# A nanobody against an Xre-like antitoxin domain

A small alanine sits exposed on a helix of the target, and the starting nanobody hydrogen-bonds to its backbone. The target is an antitoxin Xre-like helix-turn-helix domain-containing protein from Chitinophagaceae.

Target sequence: MAKNIKPKKYNTGSPAAVKVDEPVAEYRATKKRLPVVADYPYRKFEKIAALIPFTQKEWSNILHLSERTLQRYSKDNSSFEGIYVDRILQIEQMIQMGLETFTDAEAFYKWLHREKKVLGQVLNFESLYSTQGIQDITDQLGRIQYGVYT

Starting nanobody: DVQLVESGGGLVNPGGSLRLSCAASGRTSSSSKYGWFRQAPGKEREFVVAISGDGVTVDAVSLEGRFTISRDNAKNTVYLQINSLRPEDTAVYYCASGGDDGLFHAYFSKSYDYWGQGTLVTVSS

That alanine is the target's A50. The binder's CDR3 loop runs along it and its neighbors, while CDR2 lies against the target's R43, K47 and A50. Residues are numbered sequentially along each chain, not by an antibody scheme. All structures and binding outcomes here come from a prediction model, and none is measured in an assay.

## CDR3 along the target's helix

What happens when H105G removes a histidine side chain from CDR3? The design ranks better and becomes the running best. H105 rests against the target's P53 and hydrogen-bonds to the backbone of F54. Glycine gives up these contacts but keeps the main-chain bond to A49. The pose shifts: the binder's D100, D101 and F104 gain contacts with the target's Q71, Q56 and F45 respectively, while its L103 loses a backbone bond to E46. Glycine's flexibility may let the loop settle more comfortably.

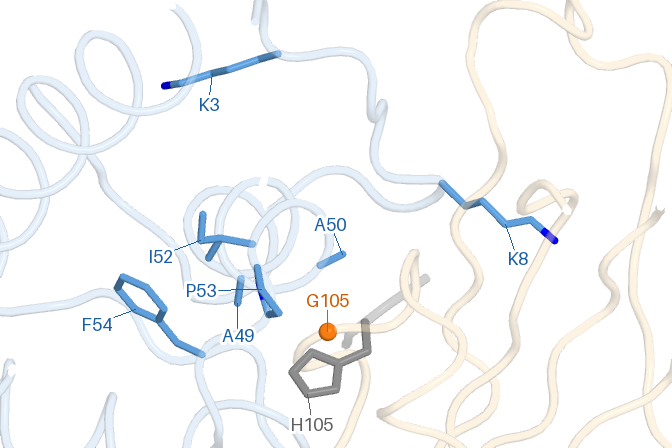
H105G is shown near A49, P53 and F54, with the old side chain gray, the new residue orange and the target's residues blue. Throughout, dashed lines are the polar contacts of just the one model drawn; some don't hold up in repeat predictions, and the text doesn't count them.

How does a larger ring fare in CDR3, with Y107W? It scores far below the running best. Y107 lies against the target's A50 and L51 and bonds to A50 backbone to backbone. Tryptophan keeps only the packing against A50, so its bulk may pull the main chain out of line.

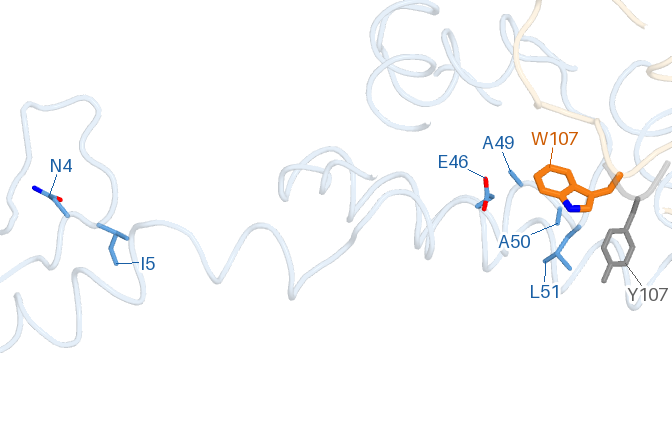
Y107W is shown beside the target's A49, A50 and L51.

What does a single methyl group do, in G105A? It is predicted to destabilize the complex greatly. Glycine bonds to the backbone of the target's A49, whereas the alanine variant cannot be placed reliably. Size alone is a poor explanation, since the larger histidine makes the same bond, and the contacts leave the cause open.

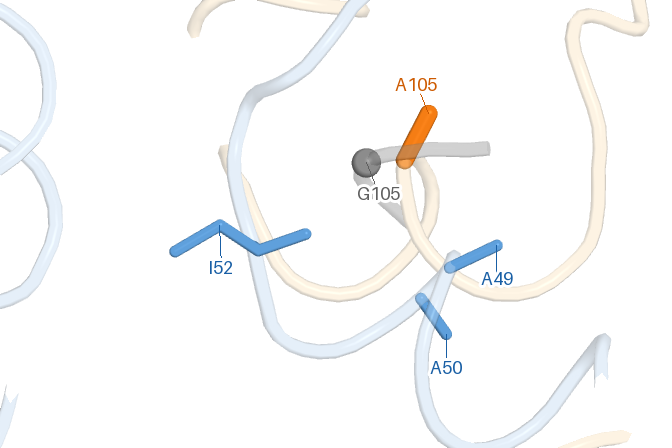
G105A is laid onto the earlier pose, near the target's A49, A50 and I52.

What if L103Q puts a polar CDR3 side chain beside a target glutamate? The variant comes out far behind in the prediction. L103 leans on the target's E46, and with glutamine no dependable pose emerges. Glutamate has a hydrocarbon stem beneath its charge, which may be what suits leucine.

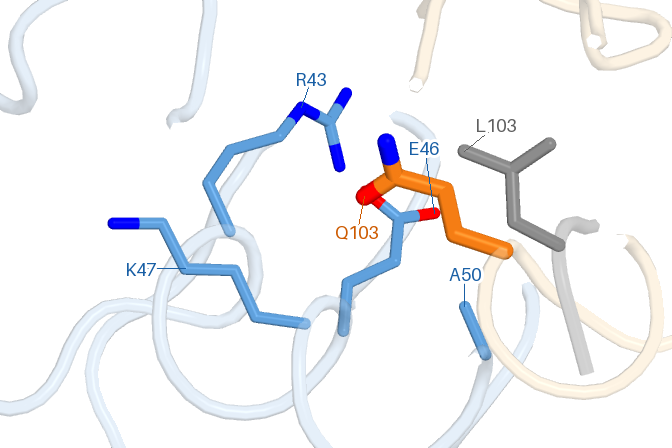
L103Q is overlaid on the earlier pose, with the target's R43, E46, K47 and A50.

And an aromatic ring at the same place, L103F? This ranks worse, though less severely than glutamine. Phenylalanine keeps the contact with the target's E46 and adds A50. The binder's D54 and V56 gain contacts with R43 and K47, but D54 also comes near the like-charged E46, and the binder's D101 leaves Q56. Those costs may outweigh the added packing.

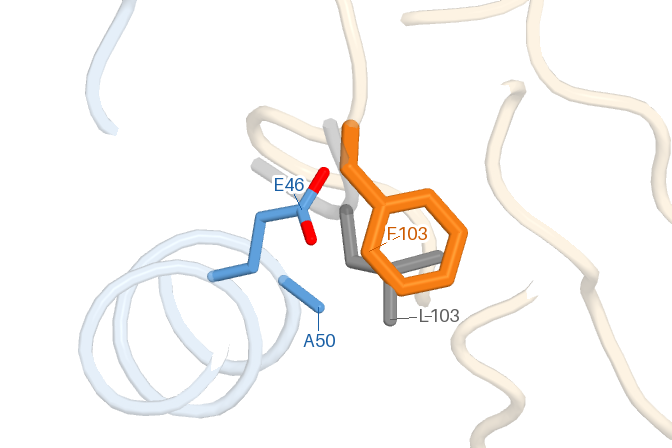
L103F is shown by the target's E46 and A50, with the old binder laid onto the new pose.

How does the opposite exchange, F108L, play out farther along CDR3? It is predicted to be strongly deleterious. F108 spans the target's L51, I52 and P53 as well as A105 and E106 on another target helix. The leucine variant has no trustworthy pose, which suggests that bridging this largely nonpolar patch takes a broad ring.

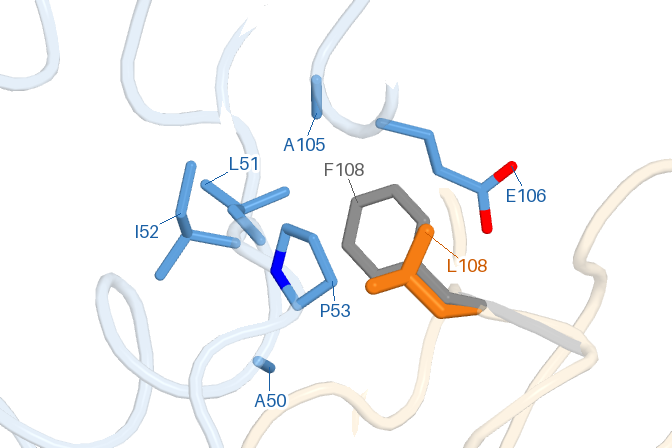
F108L is laid onto the earlier pose, among the target's L51, I52, P53, A105 and E106.

## CDR2 beside the target's R43

What follows when V56Y replaces a small branched CDR2 residue with tyrosine? The edit is predicted to stabilize the complex, and it joins H105G in the running best. Both valine and tyrosine rest against the target's R43, so the partner is unchanged. An aromatic face can lie favorably against arginine's flat, charged group, a plausible reason that the contacts alone do not establish.

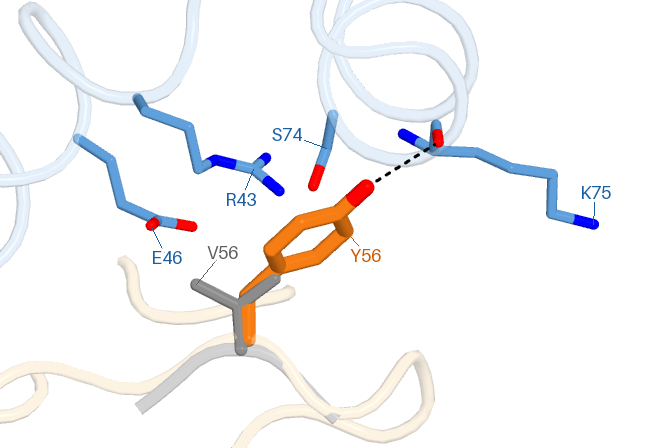
V56Y is shown with the target's R43, E46, S74 and K75.

## The CDR3 aromatics and their neighbors

Where does Y107K, a flexible and positive replacement, leave the design? It lands far below the new running best. Lysine still touches the target's A50 but loses tyrosine's contact with L51 and its main-chain bond to A50. The binder's A106 also loses its bond to A50, as though the ring helps position the neighboring backbone.

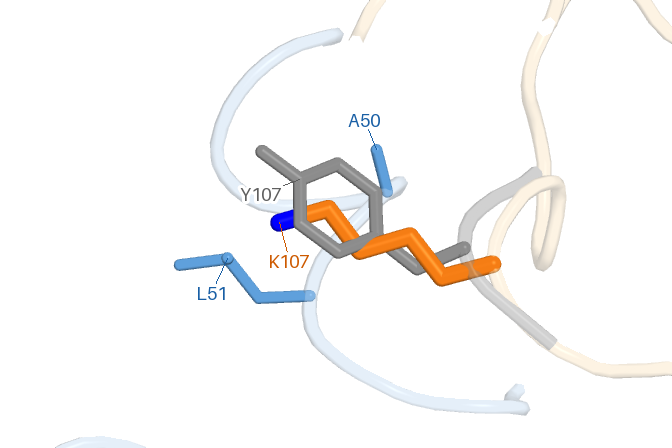
Y107K is shown next to the target's A50 and L51.

What about stiffening the loop with Y107P? This round ranks far worse. Proline has no backbone NH to donate, and of tyrosine's contacts it retains only packing against the target's A50. The pose moves, the binder's G105 and A106 lose their bonds to A49 and A50, and its V58 parts from A50. Proline appears to disrupt the pairing of the main chains.

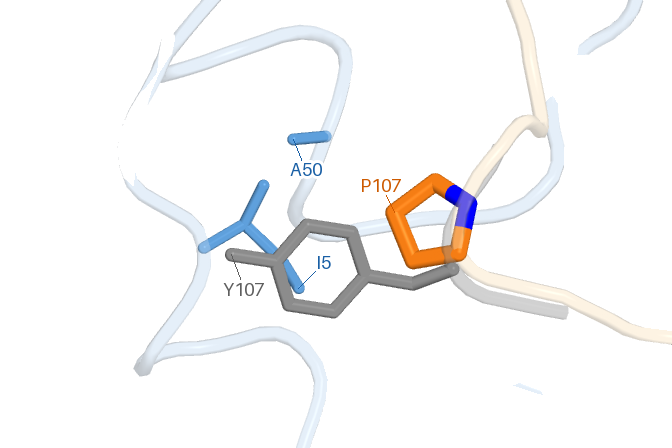
Y107P is shown near the target's I5 and A50, with the old binder laid onto the new pose.

Suppose F104S makes another CDR3 aromatic small and polar: what then? The design falls far behind in the prediction. F104 nestles among the target's F45, A49, Q56 and W59, while serine only grazes Y42, E46, A49 and A50. In the shifted pose, the binder's D101 and G102 find backbone bonds to Y42 and S74, and its D100 trades a bond to Q71 for packing. Its V58 and A106 lose their contacts with A50. The new polar contacts seem a poor substitute for a well-seated ring.

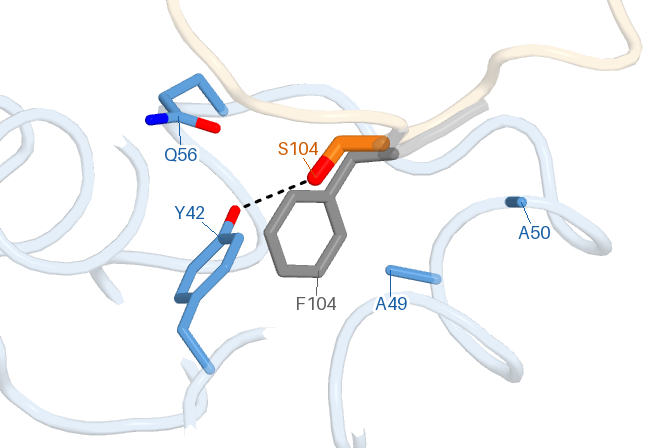
F104S is shown with the target's Y42, A49, A50 and Q56, the old binder laid onto the new pose.

What is the effect of D100H, which removes a negative charge early in CDR3? It scores below the running best. Aspartate and histidine both make a backbone hydrogen bond with the target's Q71. The pose shifts, but the contacts do not explain the decline.

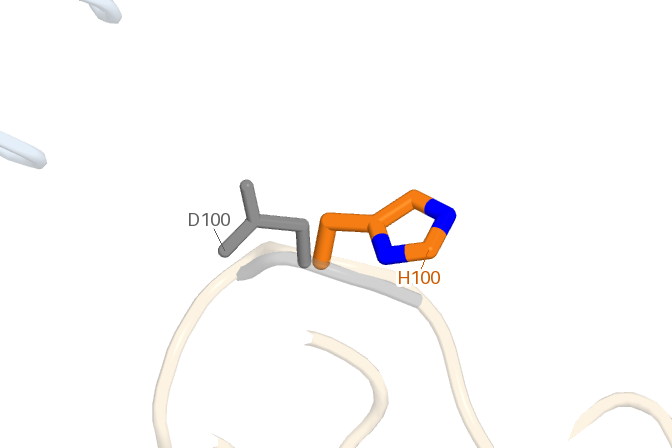
D100H is shown with the old binder laid onto the new pose and no target residue close enough to draw.

How does a long, charged side chain compare with a ring, in F104K? The edit is predicted to be highly deleterious. Phenylalanine fits against the target's F45, A49, Q56 and W59, but the lysine variant yields no reliable placement. Taken with the serine result, this suggests that the site prefers nonpolar bulk.

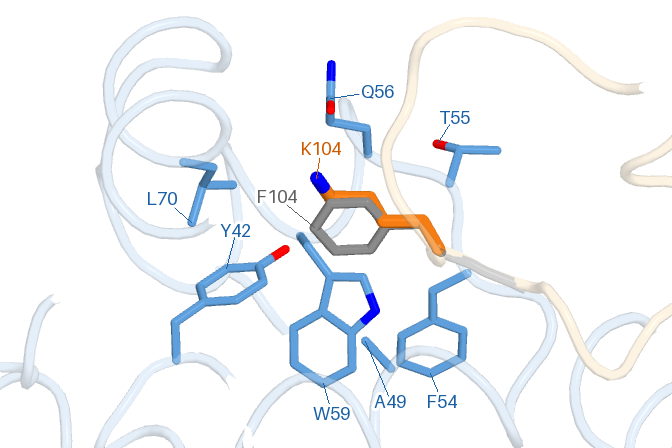
F104K is overlaid on the earlier pose, near the target's A49, Q56, W59 and L70.

What does arginine's flat tip bring, in Y107R? The variant ranks far worse. Like lysine, arginine keeps the packing against the target's A50 and loses both L51 and the main-chain bond. The binder's G105 and A106 also lose their backbone bonds, and its K110 no longer rests on the target's P53. A flat, charged group apparently cannot stand in for tyrosine's ring.

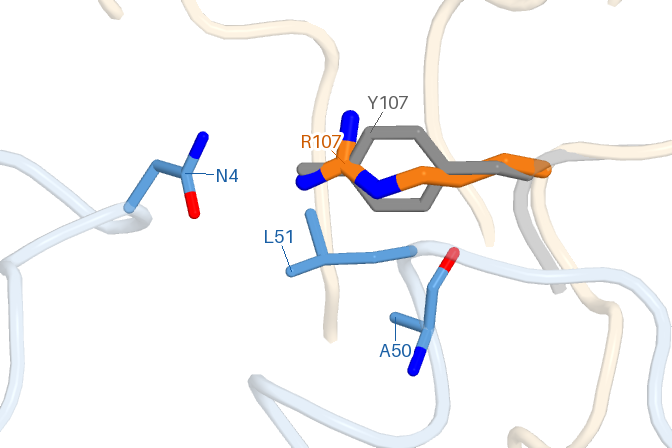
Y107R is shown beside the target's N4, A50 and L51.

What happens one position earlier, when A106Y adds a large ring? The prediction is a sharply destabilized complex. A106 bonds main chain to main chain with the target's A50, and the tyrosine variant has no credible pose. There may be little room where the backbones approach so closely.

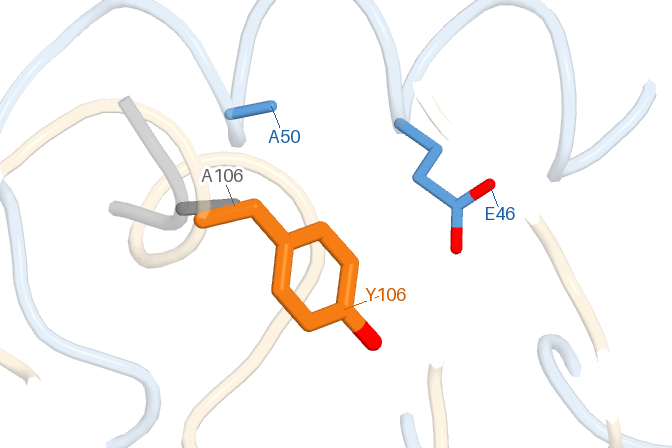
A106Y is laid onto the earlier pose, by the target's E46 and A50.

How does the interface respond to a charge reversal in CDR3, K110E? It scores far below the running best. K110 hydrogen-bonds to the backbone of the target's P53 and lies against P53 and Y109. Glutamate loses all of this and sits near the target's E106, where repulsion is a likely penalty. The binder's D100 and D101 also lose their contacts with Q71 and Q56.

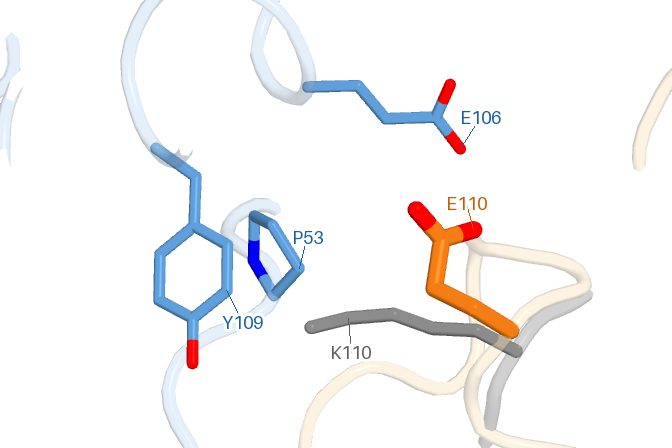
K110E is shown with the target's P53, E106 and Y109.

And a short, neutral amide in place of tyrosine, Y107N? It comes out far behind in the prediction. Asparagine touches the target's A50 and hydrogen-bonds to its backbone, but the bond between main chains and the L51 contact are gone. As the pose shifts, the binder's Y56 trades R43 for a bond to E46 and its F104 reaches L70, while its V58 and D100 lose their contacts with A50 and Q71. A substitute hydrogen bond does not seem to preserve the arrangement.

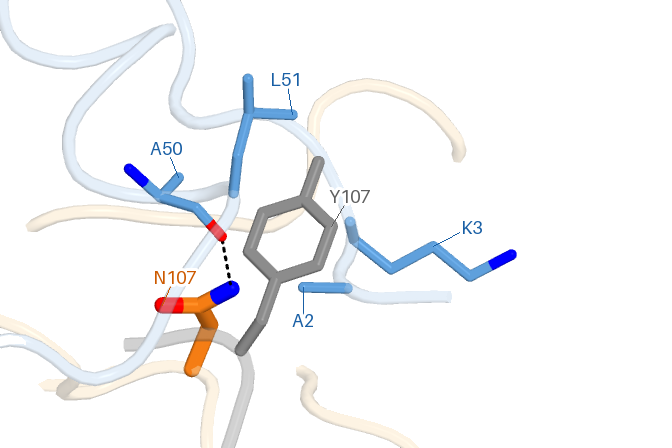
Y107N is shown near the target's A2, K3, A50 and L51.

## The whole interface

The best design overall carries H105G and V56Y. It ranks far better than the start, and its interface is predicted with confidence.

Final nanobody: DVQLVESGGGLVNPGGSLRLSCAASGRTSSSSKYGWFRQAPGKEREFVVAISGDGYTVDAVSLEGRFTISRDNAKNTVYLQINSLRPEDTAVYYCASGGDDGLFGAYFSKSYDYWGQGTLVTVSS

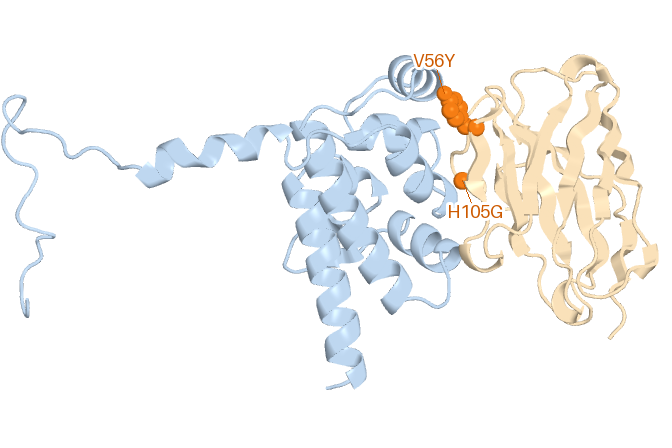
The final complex is shown with the target pale blue, the binder pale orange and the changes from the start, V56Y and H105G, as orange spheres.

The predictions favor a binder whose residues 105 to 107 pair their backbone with the target's A49 and A50. Of the residues tried, glycine does best at 105, alanine at 106 and tyrosine at 107, where every replacement loses the contact with the target's L51. On either side they favor phenylalanines: F104 against the target's F45 and W59, and F108 across its L51, I52 and P53.

Around that core, they prefer binder Y56 against R43, L103 against E46, D100 near Q71 and a positive K110 near P53 and E106. They disfavor shrinking or charging the CDR3 aromatics, tryptophan or proline at 107, a bulky ring at 106, and negative charge close to the target's E106.